Variants of a minibinder against a VOC domain-containing protein

The target was a VOC domain-containing protein, with the sequence: MFPGTLYETHVKTKNLEVAKEFYTKLGLFHARTIEERRVAFFWFDKENKKEQMLGIWEVSEEAFHTSHFAFKVNYEEIIHAREWLLNKGINPRAAFGLEPSEPMVQTWTPSANLYFYDPDGNSLEFLCLLPEKKKVKQDVMYLSEWESLGSEE

The starting minibinder was: DTTFRKFDDRVDVTYDGETYTFPMSDFTVREKKGRPALTTSRALSDNAKLVVPLIKDLSGDFFVSVFYYYSDEDGDYVYLLARKKL

Predicted starting complex, target first:
């Protein structure tokens, strides 16, 4: 059924070797580097299922622009994600007016989210889908706030 | 528009020019999804209330949130009015 599902996305880098080191340490599986084109491909799945991949393209400063994508994680992972990033020397960042002291919730998906950058300033995200709650009009809140809403019912 | 102050024995919330006092004794421990919260509420009308949780976040910091619950013929709604890190 067209259009299918997402298989591949790309980000740009100003230094391919630095980017490859970062995404390897983040846990992506290196698939192939094509030196003639200055691109490296990574699988998202450590099980080597070859289902989704990231392409990382080296470009000049003038052609550089940032992009964004999210990694889908489970609940146990998202509640520990801040510490996991800090242990790797990566600081999560503020987003939507909230501090990265814990995951935030986009209430319409709904999802718990934590944001950070790669070395080039591409915006990265861990995202966990959450069970729906009825009738929440606030667009974004902290995960602890989201979970407190059920305590009155 | 919304402000609040924490004292040893209460939390005062100022909303729309009125100050509502929530004694610390009114907060009830609730344990949902393994995360305890002290919560109190105050009716504003037959179909609206303030709900005020005292929360320990995942980083161990405490804060207070003020939620506005509102009901009409179309349904029930929850809005966040304010939060303050303690």
């Amino acid at each position: 059924m067209f259009p299918g599902t997402l298989y591949e996305t790309h980000v740009k880098t100003k230094n391919l070797e630095v980017a490859k080191e970062f995404y390897t340490k983040l846990g992506l599986f290196h698939a192939r580097t094509i030196e003639e084109r200055r691109v490296a491909f990574f699988w998202f799945d450590k099980e080597n299922k070859k289902e989704q991949m990231l392409g990382i393209w080296e470009v000049s400063e003038e052609a550089f622009h940032t992009s964004h994508f999210a990694f889908k994680v489970n609940y146990e992972e998202i509640i520990h994600a801040r510490e996991w990033l800090l242990n790797k020397g990566i600081n999560p960042r503020a987003a939507f007016g909230l501090e990265p002291s814990e995951p935030m919730v986009q209430t319409w998906t709904p999802s718990a989210n934590l944001y950070f950058y790669d070395p080039d300033g591409n915006s990265l995200e861990f995202l966990c889908l959450l069970p729906e709650k009825k009738k929440v009009k606030q667009d974004v809140m902290y995960l602890s706030e989201w979970e407190s809403l059920g305590s009155e019912e | 528009d919304t402000t609040f102050r924490k004292f040893d024995d209460r939390v005062d919330v100022t909303y729309d020019g009125e100050t509502y006092t929530f004694p610390m004794s009114d907060f009830t421990v609730r344990e949902k999804k393994g995360r305890p919260a002290l919560t109190t509420s105050r009716a504003l009308s037959d179909n609206a209330k303030l709900v005020v949780p005292l929360i320990k976040d995942l980083s161990g910091d405490f804060f207070v949130s003020v939620f506005y619950y509102y009901s009409d013929e179309d349904g029930d709604y929850v809005y966040l009015l304010a939060r303050k890190k303690l």

All structures and binding outcomes here were predicted by a computational model, and none was measured.

The first mutant combined p.Arg30Met and p.Lys85Phe. Binder Arg30, on strand 4, lay against target Ser151 and Glu152 and hydrogen-bonded to the Ser151 backbone, while binder Lys85, on strand 8, had no stable contact. Predicted affinity increased, and this mutant became the reference, the design on which further edits were made. Phe85 rested on target Tyr142, whereas Met30 held no contact and binder Thr39 and Val51 lost target Glu152. The aromatic pairing may have outweighed those losses.

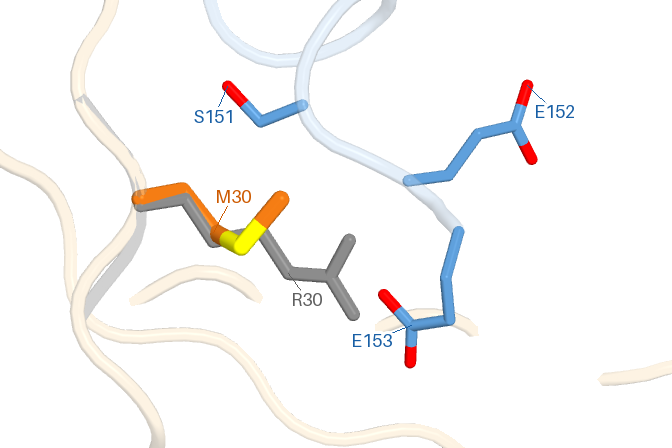
The p.Arg30Met site, with the old side chain in gray, the new one in orange, and target Ser151, Glu152 and Glu153 in blue. Here and below, any dashes link polar atoms that lie close in one sampled model; the description keeps to bonds found in a majority of the models.

Next came p.Arg35Tyr with p.Ser65Arg. Binder Arg35 formed a salt bridge with target Glu147, and binder Ser65 hydrogen-bonded to target Glu145. The calculation strongly disfavored the pair, and the reference stood. The binder could not be placed reliably, so the cause was uncertain: tyrosine cannot supply the salt bridge, and arginine may have been too large for the serine's space.

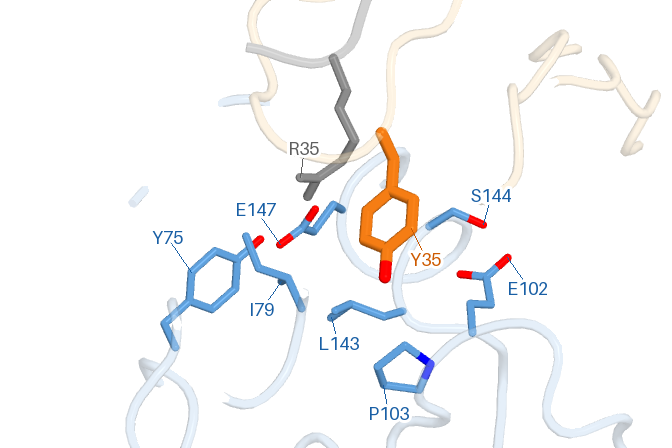
The p.Arg35Tyr site, with target residues including Tyr75, Ser144 and Glu147.

The edit p.Phe4Ile changed a strand 1 residue that had no lasting contact with the target. This mutant was a better predicted binder and became the reference. Ile4 made no stable contact either, though binder Met30 now leaned on target Ser148. The contacts did not clearly explain the gain, which may have been indirect.

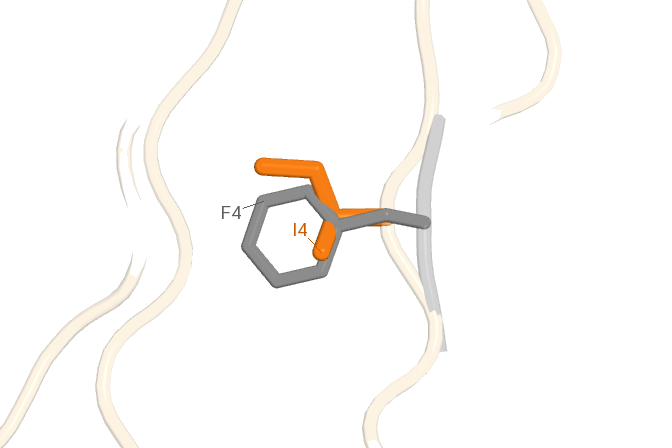
The p.Phe4Ile site, with no target residue near enough to be drawn.

In a binder loop, p.Lys33Gln replaced a lysine that only grazed target Glu147. Predicted affinity was essentially unchanged, and the edit was not kept. Glutamine grazed the same residue, and binder Val78 picked up target Val136. The positive charge apparently contributed little through so slight a contact.

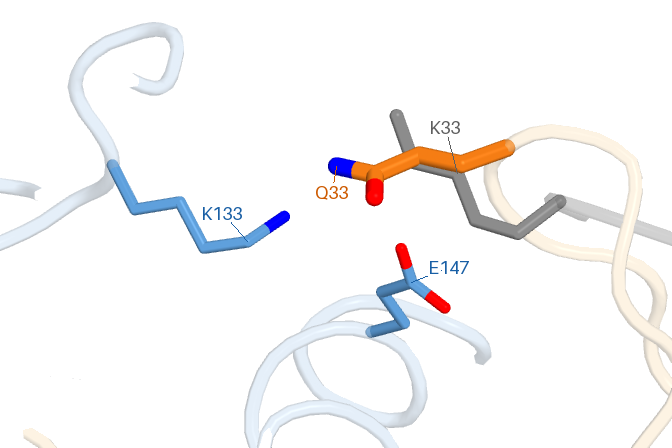
The p.Lys33Gln site, with target Lys133 and Glu147.

Another loop edit, p.Asp74Glu, lengthened a residue that made a backbone hydrogen bond with target Lys135. The calculation had no real preference, so Asp74 stayed. Glu74 only brushed Lys135, while binder Arg35 settled against target Glu147 and binder Val78 against target Lys134. These small changes may have offset one another.

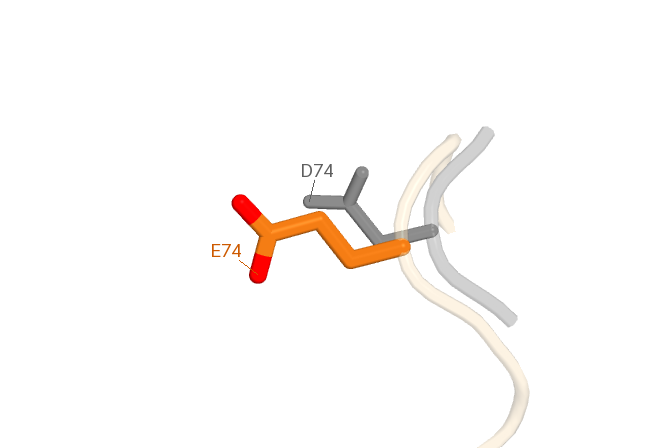
The p.Asp74Glu site, with no target residue within drawing range.

With p.Met30Arg, the original arginine replaced a methionine lying against target Ser148. By the model, this mutant was about as likely to bind as the reference, which kept Met30. Arg30 found no stable partner. Since undoing that edit cost nothing evident, Phe85 was the likelier source of the first mutant's gain.

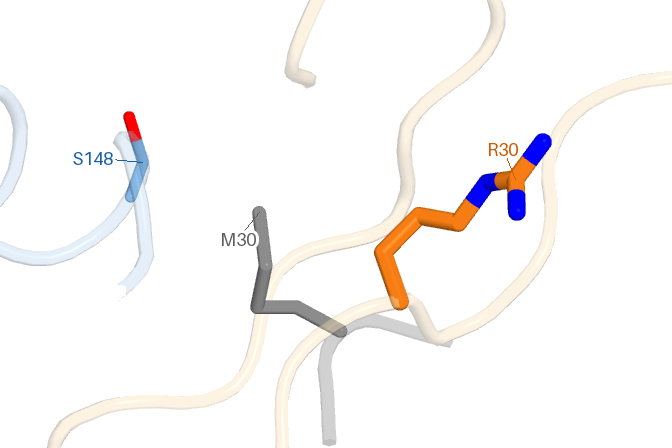
The p.Met30Arg site, with target Ser148.

The edits p.Lys56Ser and p.Phe67Glu came together. Binder Lys56 just reached target Ser144, and binder Phe67, on strand 7, sat against target Leu149. Predicted affinity decreased sharply, and both were dropped. The model found no dependable arrangement for the complex. A carboxylate facing leucine seemed the likelier problem, although the serine's part could not be separated out.

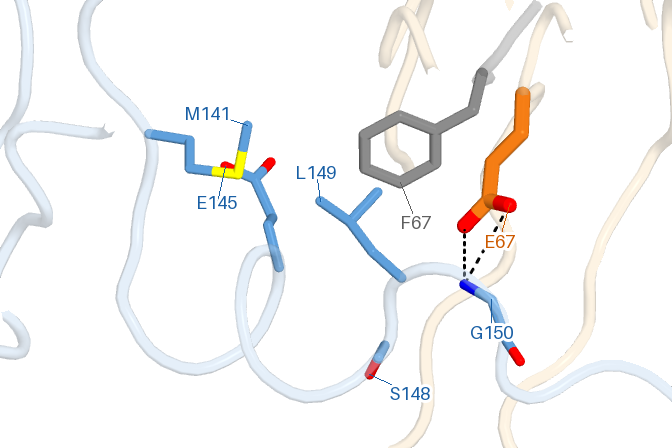
The p.Phe67Glu site, with target residues including Met141, Glu145 and Leu149.

Also on strand 7, p.Phe63Arg replaced a ring that lay against target Glu145. The mutant was a much poorer predicted binder and was set aside. Its placement was too uncertain for contacts to be read. Arginine might seem a natural partner for glutamate, but binder Ser65 and Arg83 already served Glu145, and the position probably needed a flat, nonpolar surface more than another charge.

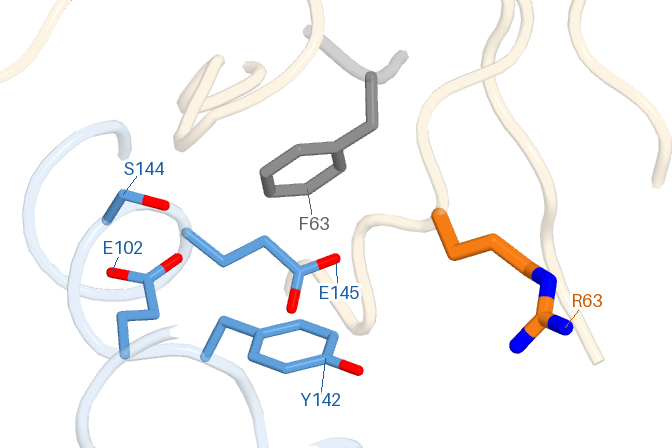
The p.Phe63Arg mutant laid onto the earlier design's pose, with target Glu102, Tyr142, Ser144 and Glu145.

On strand 8, p.Asp76Glu extended an aspartate in marginal contact with target Lys134 and Lys135. Predicted affinity held about level, and the reference was retained. Glu76 formed a salt bridge with Lys134, and binder Leu58 gained a backbone hydrogen bond with target Glu102. An ion pair with a flexible loop lysine may scarcely repay the cost of ordering and desolvating both side chains.

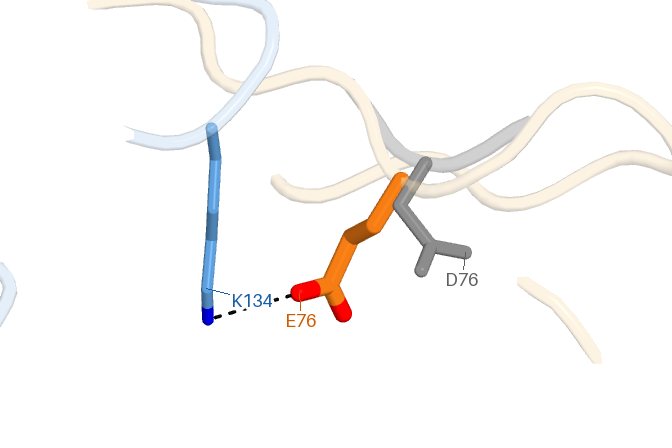
The p.Asp76Glu site, with target Lys134.

The next mutant carried p.Ala37Phe and p.Thr39Glu on strand 5, where neither old residue had a persistent target contact. The calculation favored it, and it became the reference. Phe37 lay on target Ser148, which Glu39 touched lightly and binder Met30 gave up. Binder Leu58 gained the backbone hydrogen bond with target Glu102, and binder Val78 met target Val136. The ring plausibly filled space that alanine left open, but neither edit was tested alone.

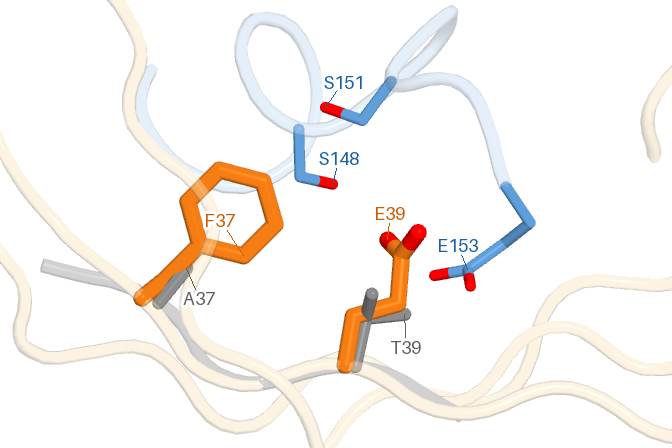
The p.Ala37Phe and p.Thr39Glu sites, with target Ser148, Ser151 and Glu153.

The edit p.Asp61Asn neutralized a strand 7 residue that skimmed target Ser101. The mutant was a comparable predicted binder and was not carried forward. Asn61 skimmed the same serine, suggesting that the charge mattered little. Elsewhere, binder Arg35 moved its hydrogen bond from target Tyr75 to Ser144, binder Lys32 bonded to the target Ser148 backbone, and binder Phe37 reached target Glu147.

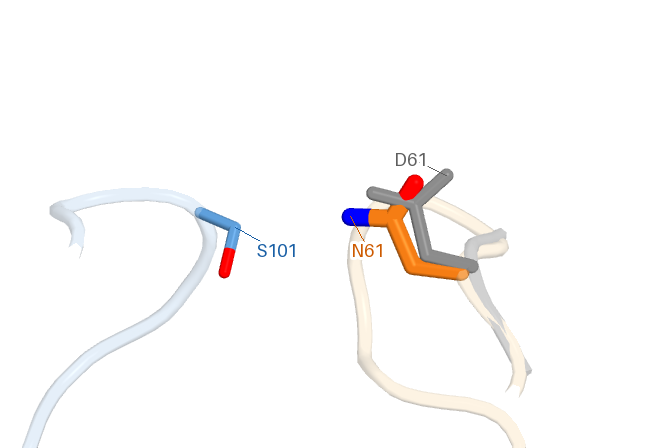
The p.Asp61Asn site, with target Ser101.

Then p.Met30Arg was tried in the newer reference, where Met30 had no stable contact. Predicted affinity scarcely moved, and methionine remained. Arg30 made glancing contacts with target Ser148, Gly150, Ser151 and Glu152, while binder Val78 lost target Val136. The target's terminal tail seemed to offer little purchase.

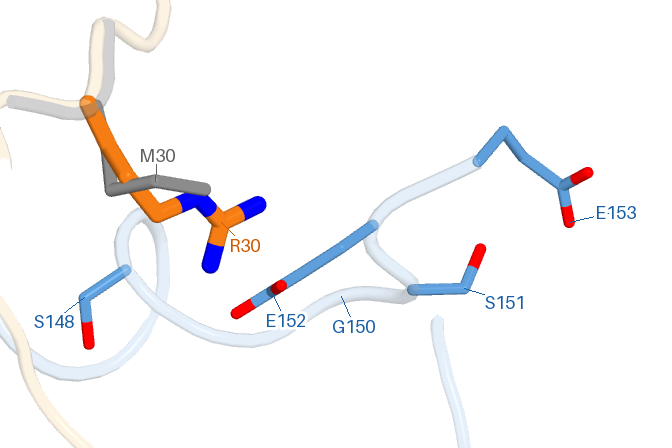
The p.Met30Arg site, with target Ser148, Gly150, Ser151, Glu152 and Glu153.

Another mutant joined p.Arg35Asn with p.Pro53Leu. Binder Arg35 hydrogen-bonded to target Tyr75 and paired with target Glu147, while binder Pro53, on strand 6, lightly touched target Ser148. By the model, it was far less likely to bind, and neither edit was kept. Asn35 only grazed Glu147, and Leu53 gained no firmer hold on Ser148. A new salt bridge from binder Lys33 to Glu147 and a backbone hydrogen bond between binder Leu80 and target Gln138 did not compensate. Losing arginine's reach and charge would fit both this result and the Tyr35 mutant, though each carried a second edit.

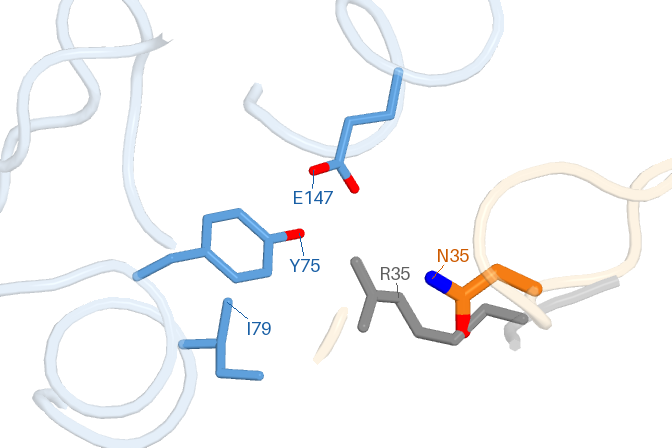
The p.Arg35Asn site, with target Tyr75, Ile79 and Glu147.

The edits p.Met30Arg and p.Asp61Asn were then combined. Binder Met30 lacked a stable partner, and binder Asp61 just reached target Ser101. The calculation rated the pair about equal to the reference, which stood. The new residues behaved like the old, while binder Arg35 again traded target Tyr75 for Ser144 and binder Lys32 bonded to the target Ser148 backbone. The bond to Tyr75 therefore looked replaceable.

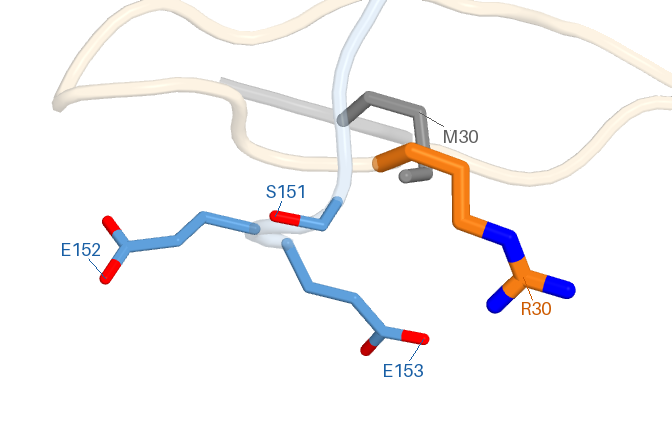
The p.Met30Arg site, with target Ser151, Glu152 and Glu153.

The edit p.Asp76Glu also recurred, with binder Asp76 still at the fringe of target Lys134 and Lys135. There was no appreciable change in predicted affinity, and aspartate was retained. This time Glu76 merely brushed both lysines, suggesting that its earlier salt bridge had been fragile.

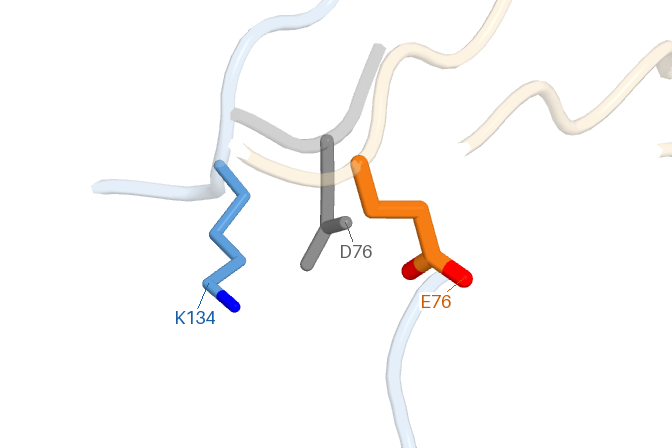
The p.Asp76Glu site, shown beside target Lys134.

A further mutant paired p.Leu58Tyr with p.Tyr69Phe. Binder Leu58, in a loop, nestled against target Ile79 and Glu102 and made a backbone hydrogen bond with the latter, while binder Tyr69 skimmed target Leu149 and Gly150. This was a far poorer predicted binder, and the reference stayed. The binder shifted, with Tyr58 hydrogen-bonding to the target Ser101 backbone and Phe69 resting on Leu149. Binder Pro53 and Phe63 gained contacts around target Tyr142, Ser144 and Glu145, but binder Arg35 lost target Tyr75 and Glu147, and binder Phe37 left target Ser148. Tyrosine may have been too bulky for the leucine's niche, although Phe69 could have contributed.

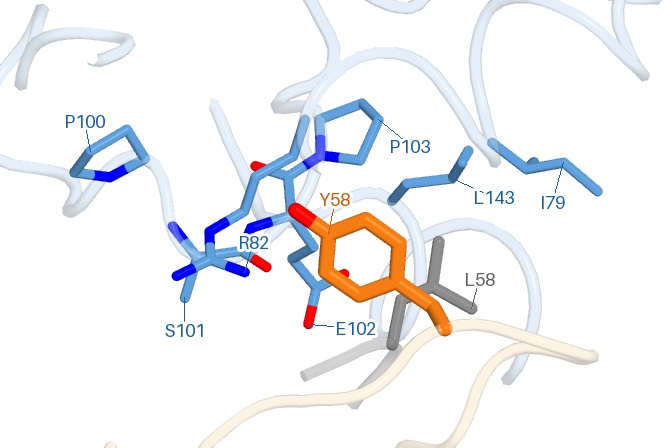
The p.Leu58Tyr site, with target residues including Ile79, Ser101 and Glu102.

The best design overall carried p.Phe4Ile, p.Arg30Met, p.Ala37Phe, p.Thr39Glu and p.Lys85Phe. It was a far better predicted binder than the start, and its interface was modelled with confidence.

Its sequence was: DTTIRKFDDRVDVTYDGETYTFPMSDFTVMEKKGRPFLETSRALSDNAKLVVPLIKDLSGDFFVSVFYYYSDEDGDYVYLLARKFL

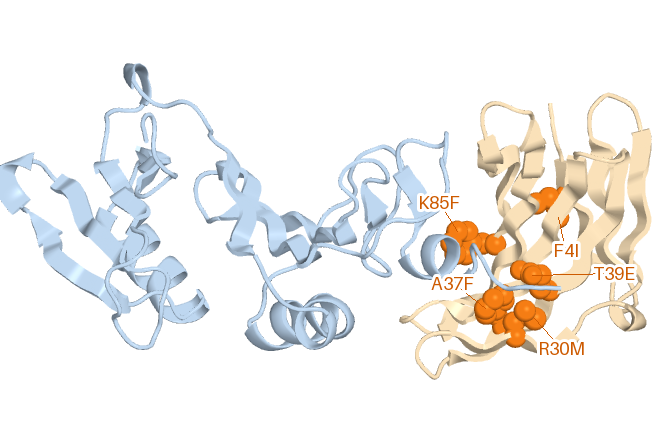
The whole final complex, with the target in pale blue, the binder in pale orange, and side chains that differ from the start as orange spheres.

Taken together, the predictions favored a binder sheet that covered the target from Met141 to Leu149 with nonpolar, mostly aromatic side chains. Binder Phe85 lay on target Tyr142, binder Ile55 and Phe63 on target Glu145, binder Phe37 on target Ser148, and binder Phe67 on target Met141 and Leu149. Polar partners met the acids of this stretch, with binder Arg35 at target Glu147, and binder Arg83 and the small Ser65 at target Glu145. On the flanks, the aliphatic binder Leu58 fitted against target Ile79 and Glu102, and binder Val78, never edited, paired backbone to backbone with target Lys135 and Lys137.

The calculation disfavored arginine in place of binder Phe63. With less certainty, because the edits came in pairs, it also argued against an acid at binder position 67, bulky replacements at 58 or 65, and removal of Arg35. The swaps tried at peripheral binder positions 30, 33, 61, 74 and 76 made little difference. What the predictions favored was keeping the central contacts and extending aromatic packing beside them, along with isoleucine at binder position 4, away from the interface.